# Side-chain replacements in a nanobody against a lipocalin-like protein

The target is a lipocalin-like domain-containing protein from *Saccharophagus degradans*, and the binder is a 121-residue nanobody. All structures and binding effects described here come from computation, not measurement.

Target sequence: MGCTQKVPTDSAALIGEWRLKAITYSDGEFRQMESGNRVEFTSTDIMESIKGYGKRRYSYSREDNVLVLTSGADKVVWSILSQQQDVLSVETPIGVYQLVKH

Starting nanobody: QVQLVESGGGLVQAGGSLRLSCAASGFKGSTAHWHWYRQAPGKEREWVAAISGKRGKTHYADSVKGRFTISRDNAKNTVYLQMNSLKPEDTAVYYCNVVAPVDFFGFESYWGQGTQVTVSA

Backbone model:
């Protein structure tokens, strides 16, 4: 048995509504987000609600720290960088989201 | 504006290897998220592998772990998929996909035309 860090799926800790507090973009630029920007997880779906951009909904599955998101023909991967009770840091195609429990 | 060209597909016997390439043009920066997908006849398009962001972290579908390796050459703006120990069930059209930001919160997804991989028994 190798040194696998594979943890059984414990998705309950993700479920709920998170405020998008900040984004660190891939070029290193940091942007603190105003109130009203949210990411909601259910057991099967992720909903982003971003002012000026509307809502984006994905179905998702999780393996370890990888989330594979699907919306129609579009597929994206989010990587969880850190997960605490009230703080979640996730690498997305936009940048690293800092999420705090709503 | 962004164009993706896959290459390296072909016919190979089971147990063999192929290396796919995906070269991008019109694409700026080395921090986009790159994916390989595949689609067998009559099946839905299936995610295979990803190399993501500035950190270059790699991820694989369970069906290819240990056999396939994704890598990136930022200087050539190219992503590779090294496929070893190929099985007939790996037969599919393989697509390169790039997801890149277009503004503060928007992103766009780009796809190549695909390259056929056929693995004979």
């Amino acid at each position: 048995m190798g040194c696998t860090q594979k943890v059984p799926t414990d998705s309950a800790a993700l479920i709920g509504e998170w405020r998008l507090k900040a984004i660190t973009y891939s070029d290193g630029e940091f942007r603190q987000m105003e109130s009203g920007n949210r990411v909601e997880f259910t057991s099967t779906d992720i909903m982003e609600s971003i002012k000026g951009y509307g809502k984006r909904r994905y179905s998702y599955s999780r393996e370890d720290n990888v989330l594979v998101l699907t919306s129609g023909a579009d597929k994206v991967v989010w990587s969880i960088l850190s997960q605490q009770q009230d703080v979640l840091s996730v690498e997305t195609p936009i940048g690293v989201y800092q999420l705090v429990k709503h | 504006q962004v164009q993706l060209v896959e290459s390296g597909g072909g016919l190979v016997q089971a147990g063999g290897s192929l290396r796919l390439s995906c070269a991008a043009s019109g694409f700026k920066g080395s921090t986009a998220h790159w994916h390989w997908y595949r689609q067998a006849p009559g099946k839905e398009r299936e995610w295979v592998a990803a190399i993501s962001g500035k950190r270059g972290k790699t991820h694989y579908a369970d069906s290819v772990k240990g056999r396939f390796t994704i890598s990136r050459d930022n200087a050539k703006n190219t992503v590779y998929l090294q496929m070893n120990s190929l099985k007939p069930e790996d037969t599919a059209v393989y697509y390169c996909n790039v997801v890149a930001p277009v503004d503060f919160f928007g992103f766009e997804s780009y796809w190549g035309q695909g390259t056929q991989v056929t693995v004979s028994a």

Numbering is sequential along each chain and follows no antibody scheme. In the starting model, binder CDR3 residues D103, F104, F105 and F107 lie against a largely hydrophobic and aromatic patch that includes target I23, Y25, I50, Y53 and I94. CDR1, CDR2 and the framework meet the strand around target V77 and the stretch from target E91 to P93. Each mutant is built on the incumbent, the best design so far, and compared with it.

## CDR3 and its neighbours

The first mutant combines N97D, V99L and F105V. Binder N97 has no stable contact, V99 rests on target P93, and F105 nestles among target I23, I50, Y53, R56 and Y97. In comparison to the incumbent, it shows a large loss of predicted affinity. No reliable pose emerges; valine may be too small for the space the ring fills, although the other replacements could contribute.

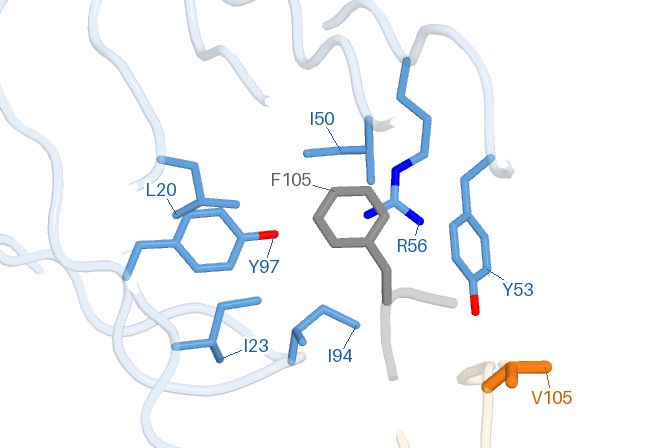
F105V, overlaid on the incumbent's pose near target I23, I50 and Y53, with the old side chain gray, the new one orange and target residues blue. These views use one predicted model apiece and draw its polar contacts as dashes; only those that persist from model to model count as bonds in the text.

F104R and F105L replace adjacent rings, the first lying on target Y25 and R31. This mutant is predicted to bind about as strongly as the incumbent, which stays. Binder R104 keeps Y25 and forms salt bridges with target D27 and E29, while L105 retains only target Y53. New charge pairing may offset lost packing.

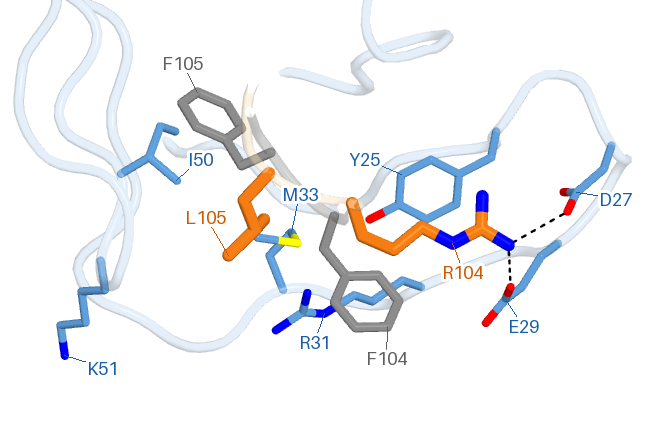
F104R and F105L, with target Y25, D27, E29 and I50.

G53K, F104Q and F107N alter a glycine that grazes target E91, the ring on target Y25, and the ring on target R56 and I94. Their predicted effect is to weaken binding greatly. The model cannot place the binder with confidence, plausibly because two hydrophobic contacts become polar.

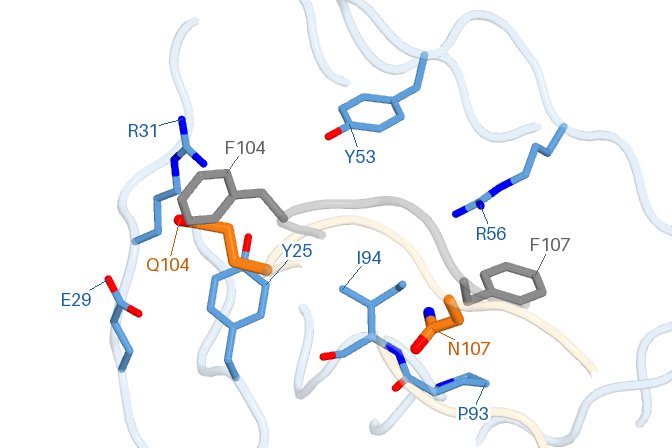
F104Q and F107N, overlaid on the incumbent's pose near target Y25, R56 and I94.

D103R and F107K replace an aspartate hydrogen-bonded to target Y53 and the ring beside target R56. The binder carrying them shows a loss of predicted affinity. Its pose is uncertain, but added positive charge near R56 could be repulsive.

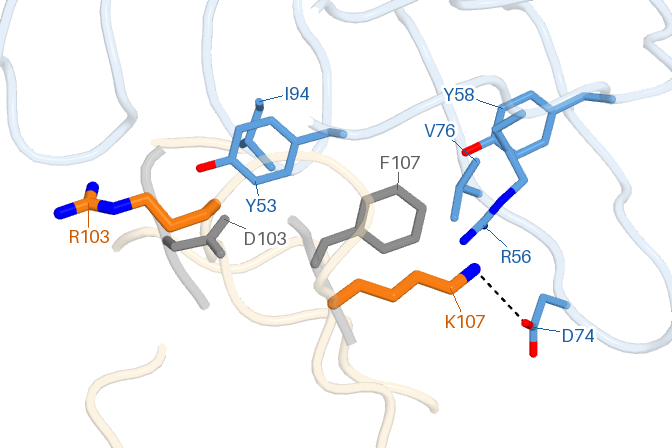
D103R and F107K, with target Y53, R56 and I94.

H35F, at a histidine resting on target V77, is paired with F104R, at the ring on target Y25. The mutant is expected to bind less strongly than the incumbent. No dependable pose is found. Since R104 was tolerated alongside L105, suspicion falls on F35, without proof.

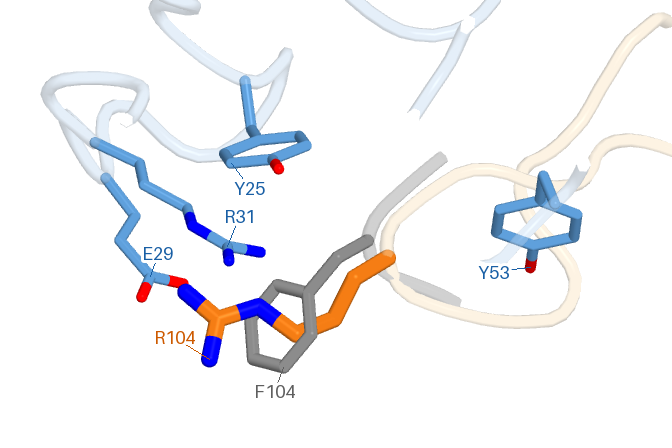
F104R, with target Y25, E29 and R31.

N97H, F104Y and F107E change a residue without steady contacts and the rings on target Y25 and I94. Together they sharply weaken modelled binding. The placement is unresolved; a carboxylate beside hydrophobic I94 is one plausible cost.

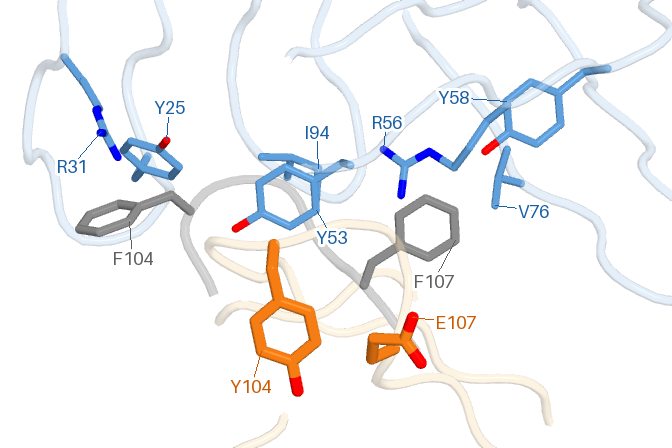
F104Y and F107E, overlaid on the incumbent's pose near target Y25, R56 and I94.

## Contacts across the three loops

H33I and K54H replace a histidine that touches target P93 and hydrogen-bonds to the target T92 backbone, and a lysine that brushes target E91. Predicted affinity falls relative to the incumbent. No trustworthy pose results, though isoleucine's side chain cannot supply the histidine's hydrogen bond.

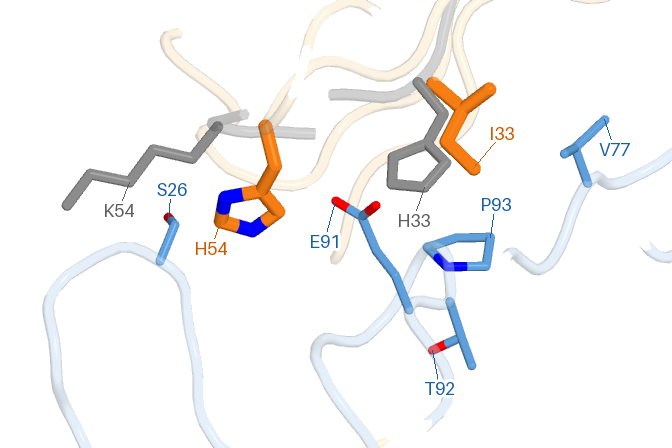
H33I and K54H, with target E91, T92 and P93.

T31D, S52G and F105L affect a threonine on target S26, a serine at the edge of target S79 and E91, and the ring among target I23, I50 and Y53. The mutant is computed to bind far less strongly. Its orientation is undetermined. L105 now lacks the R104 that may have compensated earlier, and D31 adds negative charge near an acidic loop.

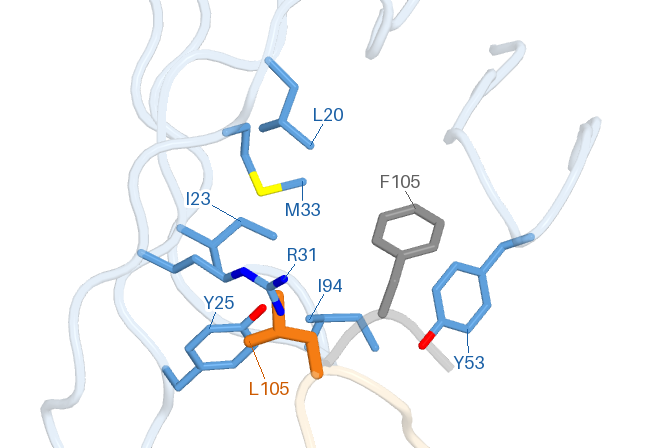
F105L, overlaid on the incumbent's pose near target I23, M33 and Y53.

S52R and F105I revisit the serine near target E91 and the ring beside target I50. They are predicted to weaken binding. With no settled pose, crowding by arginine and poorer filling by isoleucine remain equally possible.

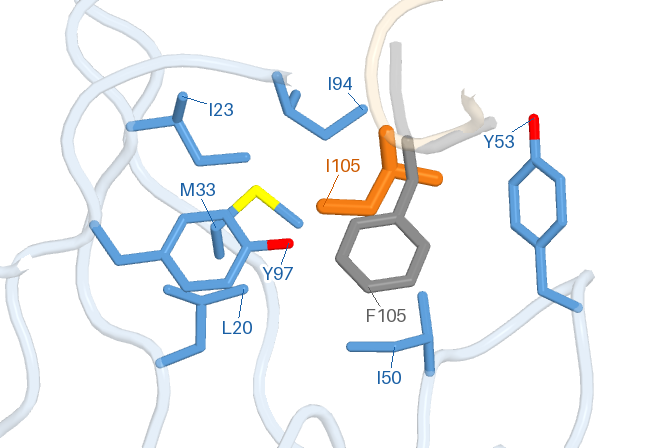
F105I, with target I23, I50 and Y53.

R55K, D103E and G106N alter a salt bridge to target E91, a hydrogen bond to target Y53, and a glycine lightly touching target R56. Predicted affinity is essentially unchanged, and the incumbent stays. Binder K55 has no steady partner and E103 only skims Y53, but N106 hydrogen-bonds to R56. Either the changes balance or the lost interactions matter little.

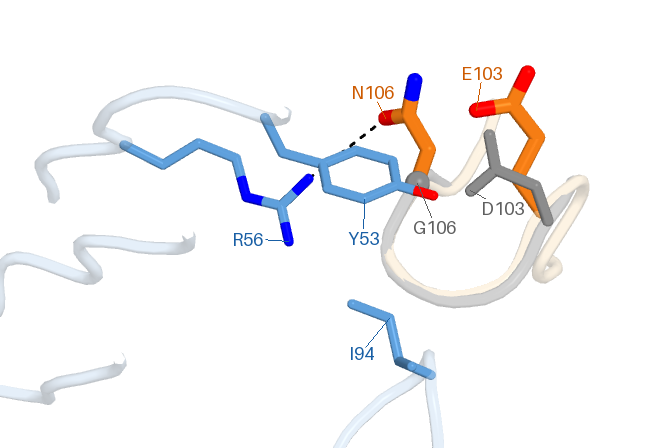
D103E and G106N, with target Y53, R56 and I94.

H33Y and F105Q replace the histidine on target T92 and P93 and the ring among target I23, I50 and Y53. This mutant is expected to bind far less strongly than the incumbent. It has no credible pose. A polar amide probably suits that hydrophobic site poorly, and tyrosine may be too bulky at 33.

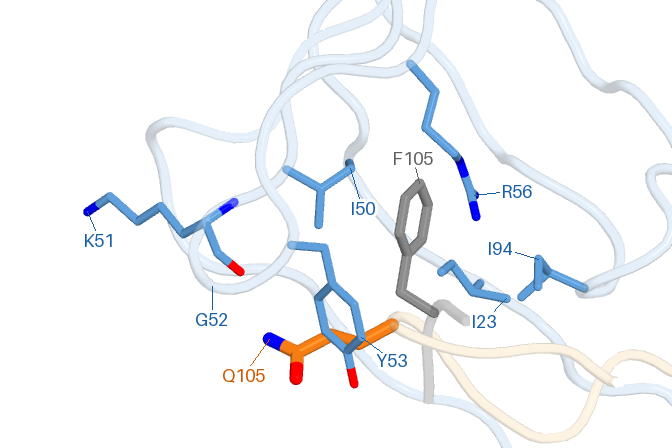
F105Q, overlaid on the incumbent's pose near target I23, I50 and Y53.

R55S removes the arginine paired with target E91, while F104R replaces the ring on target Y25 and R31. The predicted effect is to strengthen binding greatly, and this mutant becomes the incumbent. Binder R104 again lies on Y25 and pairs with target D27 and E29, this time with F105 intact. Binder S55 hardly reaches E91, but S52 now hydrogen-bonds to it, while Y37 loses its bond to the target K75 backbone. The likely benefit is charge pairing added to preserved packing, perhaps helped by more room around E91.

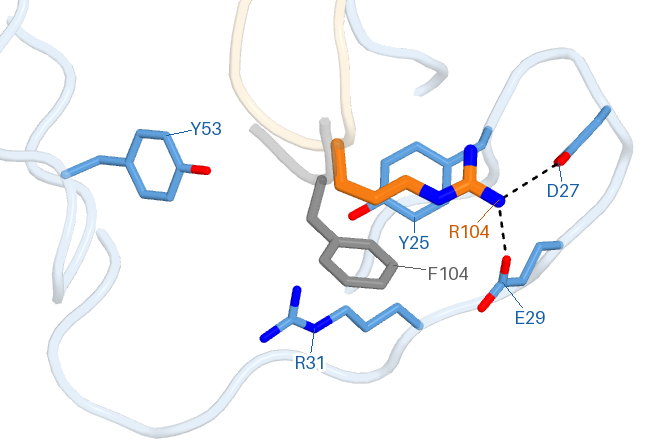
F104R, with target Y25, D27 and E29.

## CDR2 and the surrounding contacts

S52T, K54L and F107V change the serine bonded to target E91, a lysine now grazing target S26, and a ring now on target V76, P93 and I94. The binder shows a gain in predicted affinity, and all three are carried forward. Binder T52 keeps the hydrogen bond and adds packing against E91. Binder L54 rests on S26 and bonds to E91 through its backbone, while V107 retains I94. CDR2 appears to fit more closely, and position 107 seems not to need a ring.

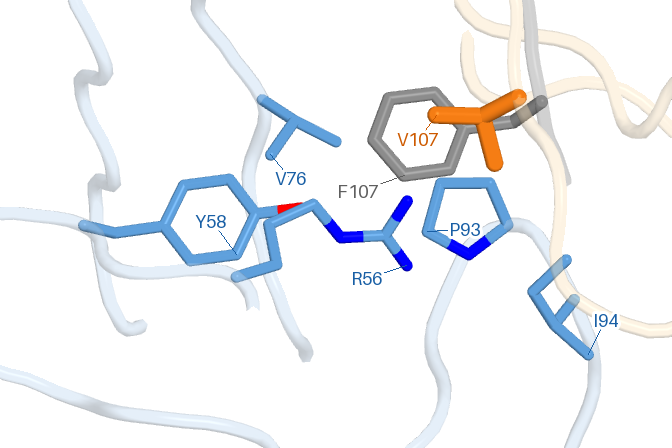
F107V, with target V76, P93 and I94.

H33Q, G53A and K57T replace a histidine now bonded to the target V77 backbone, the glycine near target E91, and a lysine on target L81. The mutant is predicted to bind more strongly and becomes the incumbent. Binder Q33 keeps the V77 bond, A53 adds a backbone bond to E91, and T57 hydrogen-bonds to target S79. Binder Y37 regains its bond to target K75 as H35 loses its hold on V77. The richer hydrogen bonding may explain the gain, which cannot be assigned to one replacement.

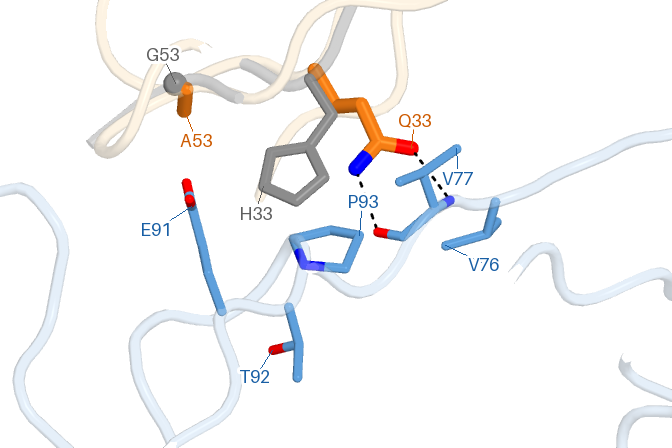
H33Q and G53A, with target V77, E91 and P93.

H35F, L54Q and S55Y alter a histidine barely reaching target V77, the leucine on target S26 and E91, and a serine that now bonds to E91 through both backbone and side chain. They weaken modelled binding. Binder F35 gains packing on target V76 and V77, and Y55 on target L81. However, Q54 loses the leucine's packing, the side-chain bond at 55 disappears, and binder T31 and Y37 lose their contacts with target S26 and K75. The added aromatic surface apparently fails to repay these losses.

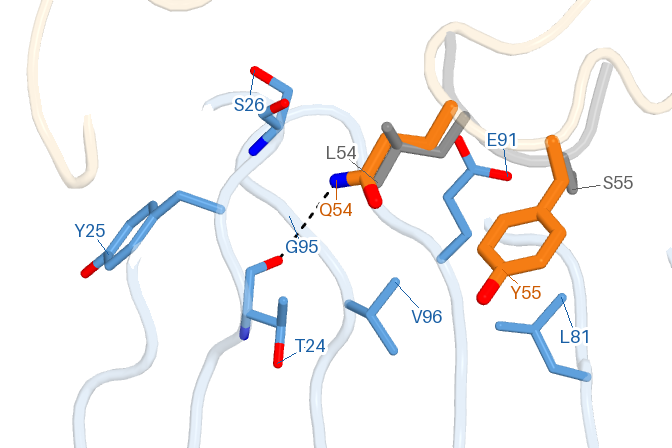
L54Q and S55Y, with target S26, L81 and E91.

A53V, T57P and G106V replace the alanine bonded to target E91, the threonine bonded to target S79, and the glycine near target Y53 and R56. Compared with the incumbent, predicted affinity drops steeply. Binder V53 keeps its backbone bond and V106 meets target Y53, but P57 trades the S79 bond for contact with target V66, and L54 leaves target S26. The lost hydroxyl and strain in the loops are possible causes.

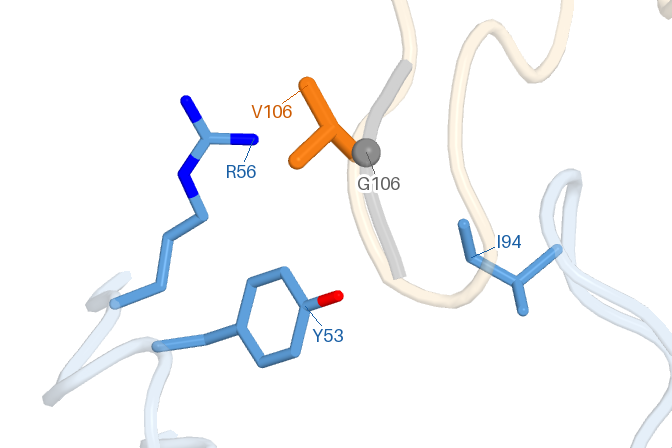
G106V, with target Y53, R56 and I94.

A50G and S55N change an alanine just touching target V77 and the serine bonded to target E91. The mutant is expected to bind far less strongly. Binder G50 has no steady contact, yet N55 preserves the hydrogen bonding to E91. The contacts do not explain so large a loss.

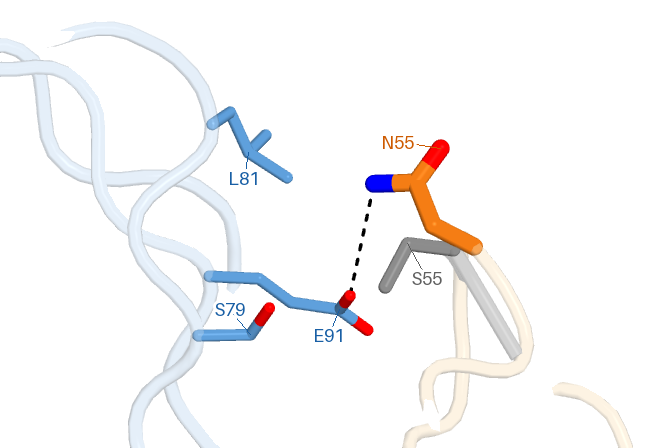
S55N, with target S79, L81 and E91.

T52S, P101I and R104Q replace the threonine on target V77 and E91, a proline skimming target P93, and the arginine paired with target D27 and E29. Their computed effect is to weaken binding greatly. Binder I101 contacts P93, S52 keeps E91 but loses V77, and Q104 exchanges the salt bridges and Y25 packing for a hydrogen bond to target R31. Binder A53, L54 and T57 also lose hydrogen bonds. Both the lost charge and a loosened CDR2 probably contribute.

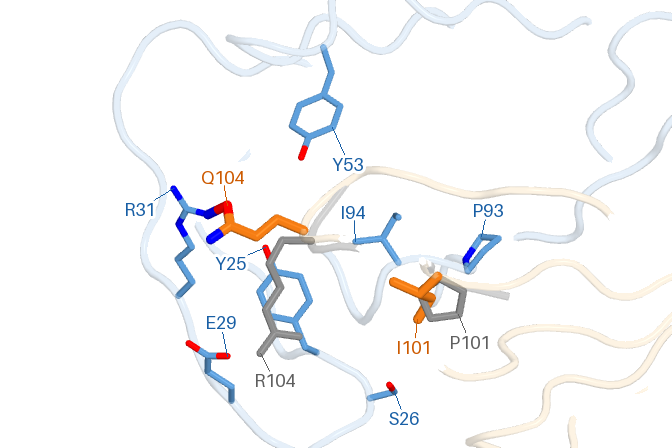
P101I and R104Q, with target Y25, E29, R31 and P93.

## The assembled interface

The best design carries H33Q, S52T, G53A, K54L, R55S, K57T, F104R and F107V. It has a confidently modelled interface and is predicted to bind far more strongly than the start.

Final nanobody: QVQLVESGGGLVQAGGSLRLSCAASGFKGSTAQWHWYRQAPGKEREWVAAITALSGTTHYADSVKGRFTISRDNAKNTVYLQMNSLKPEDTAVYYCNVVAPVDRFGVESYWGQGTQVTVSA

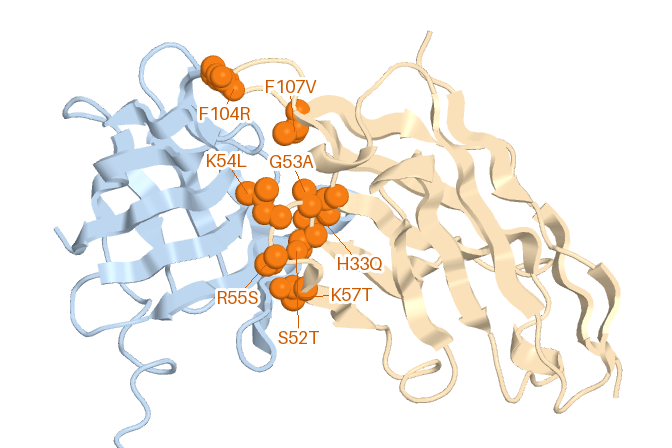
The final complex, with the target pale blue, the binder pale orange and side chains that differ from the start as orange spheres.

Because replacements come in groups, preferences at single positions are inferences. In CDR3, the predictions favor arginine at 104, lying on target Y25 and reaching D27 and E29, together with phenylalanine at 105 against target I23, M33, I50 and Y53. Position 107 suits a hydrophobic residue against target I94, and valine suffices.

In CDR2, they favor T52, A53, L54 and S55, which hold target E91 with backbone and hydroxyl hydrogen bonds and need no salt bridge to it. Binder L54 also covers target S26, and T57 offers a hydroxyl to target S79. Binder Q33 and Y37 hydrogen-bond to the backbone of target V77 and K75.

The predictions disfavor combinations with smaller or polar residues at 105, polar or charged residues at 107, glutamine at 104, phenylalanine at 35, proline at 57, or side chains larger than serine at 55.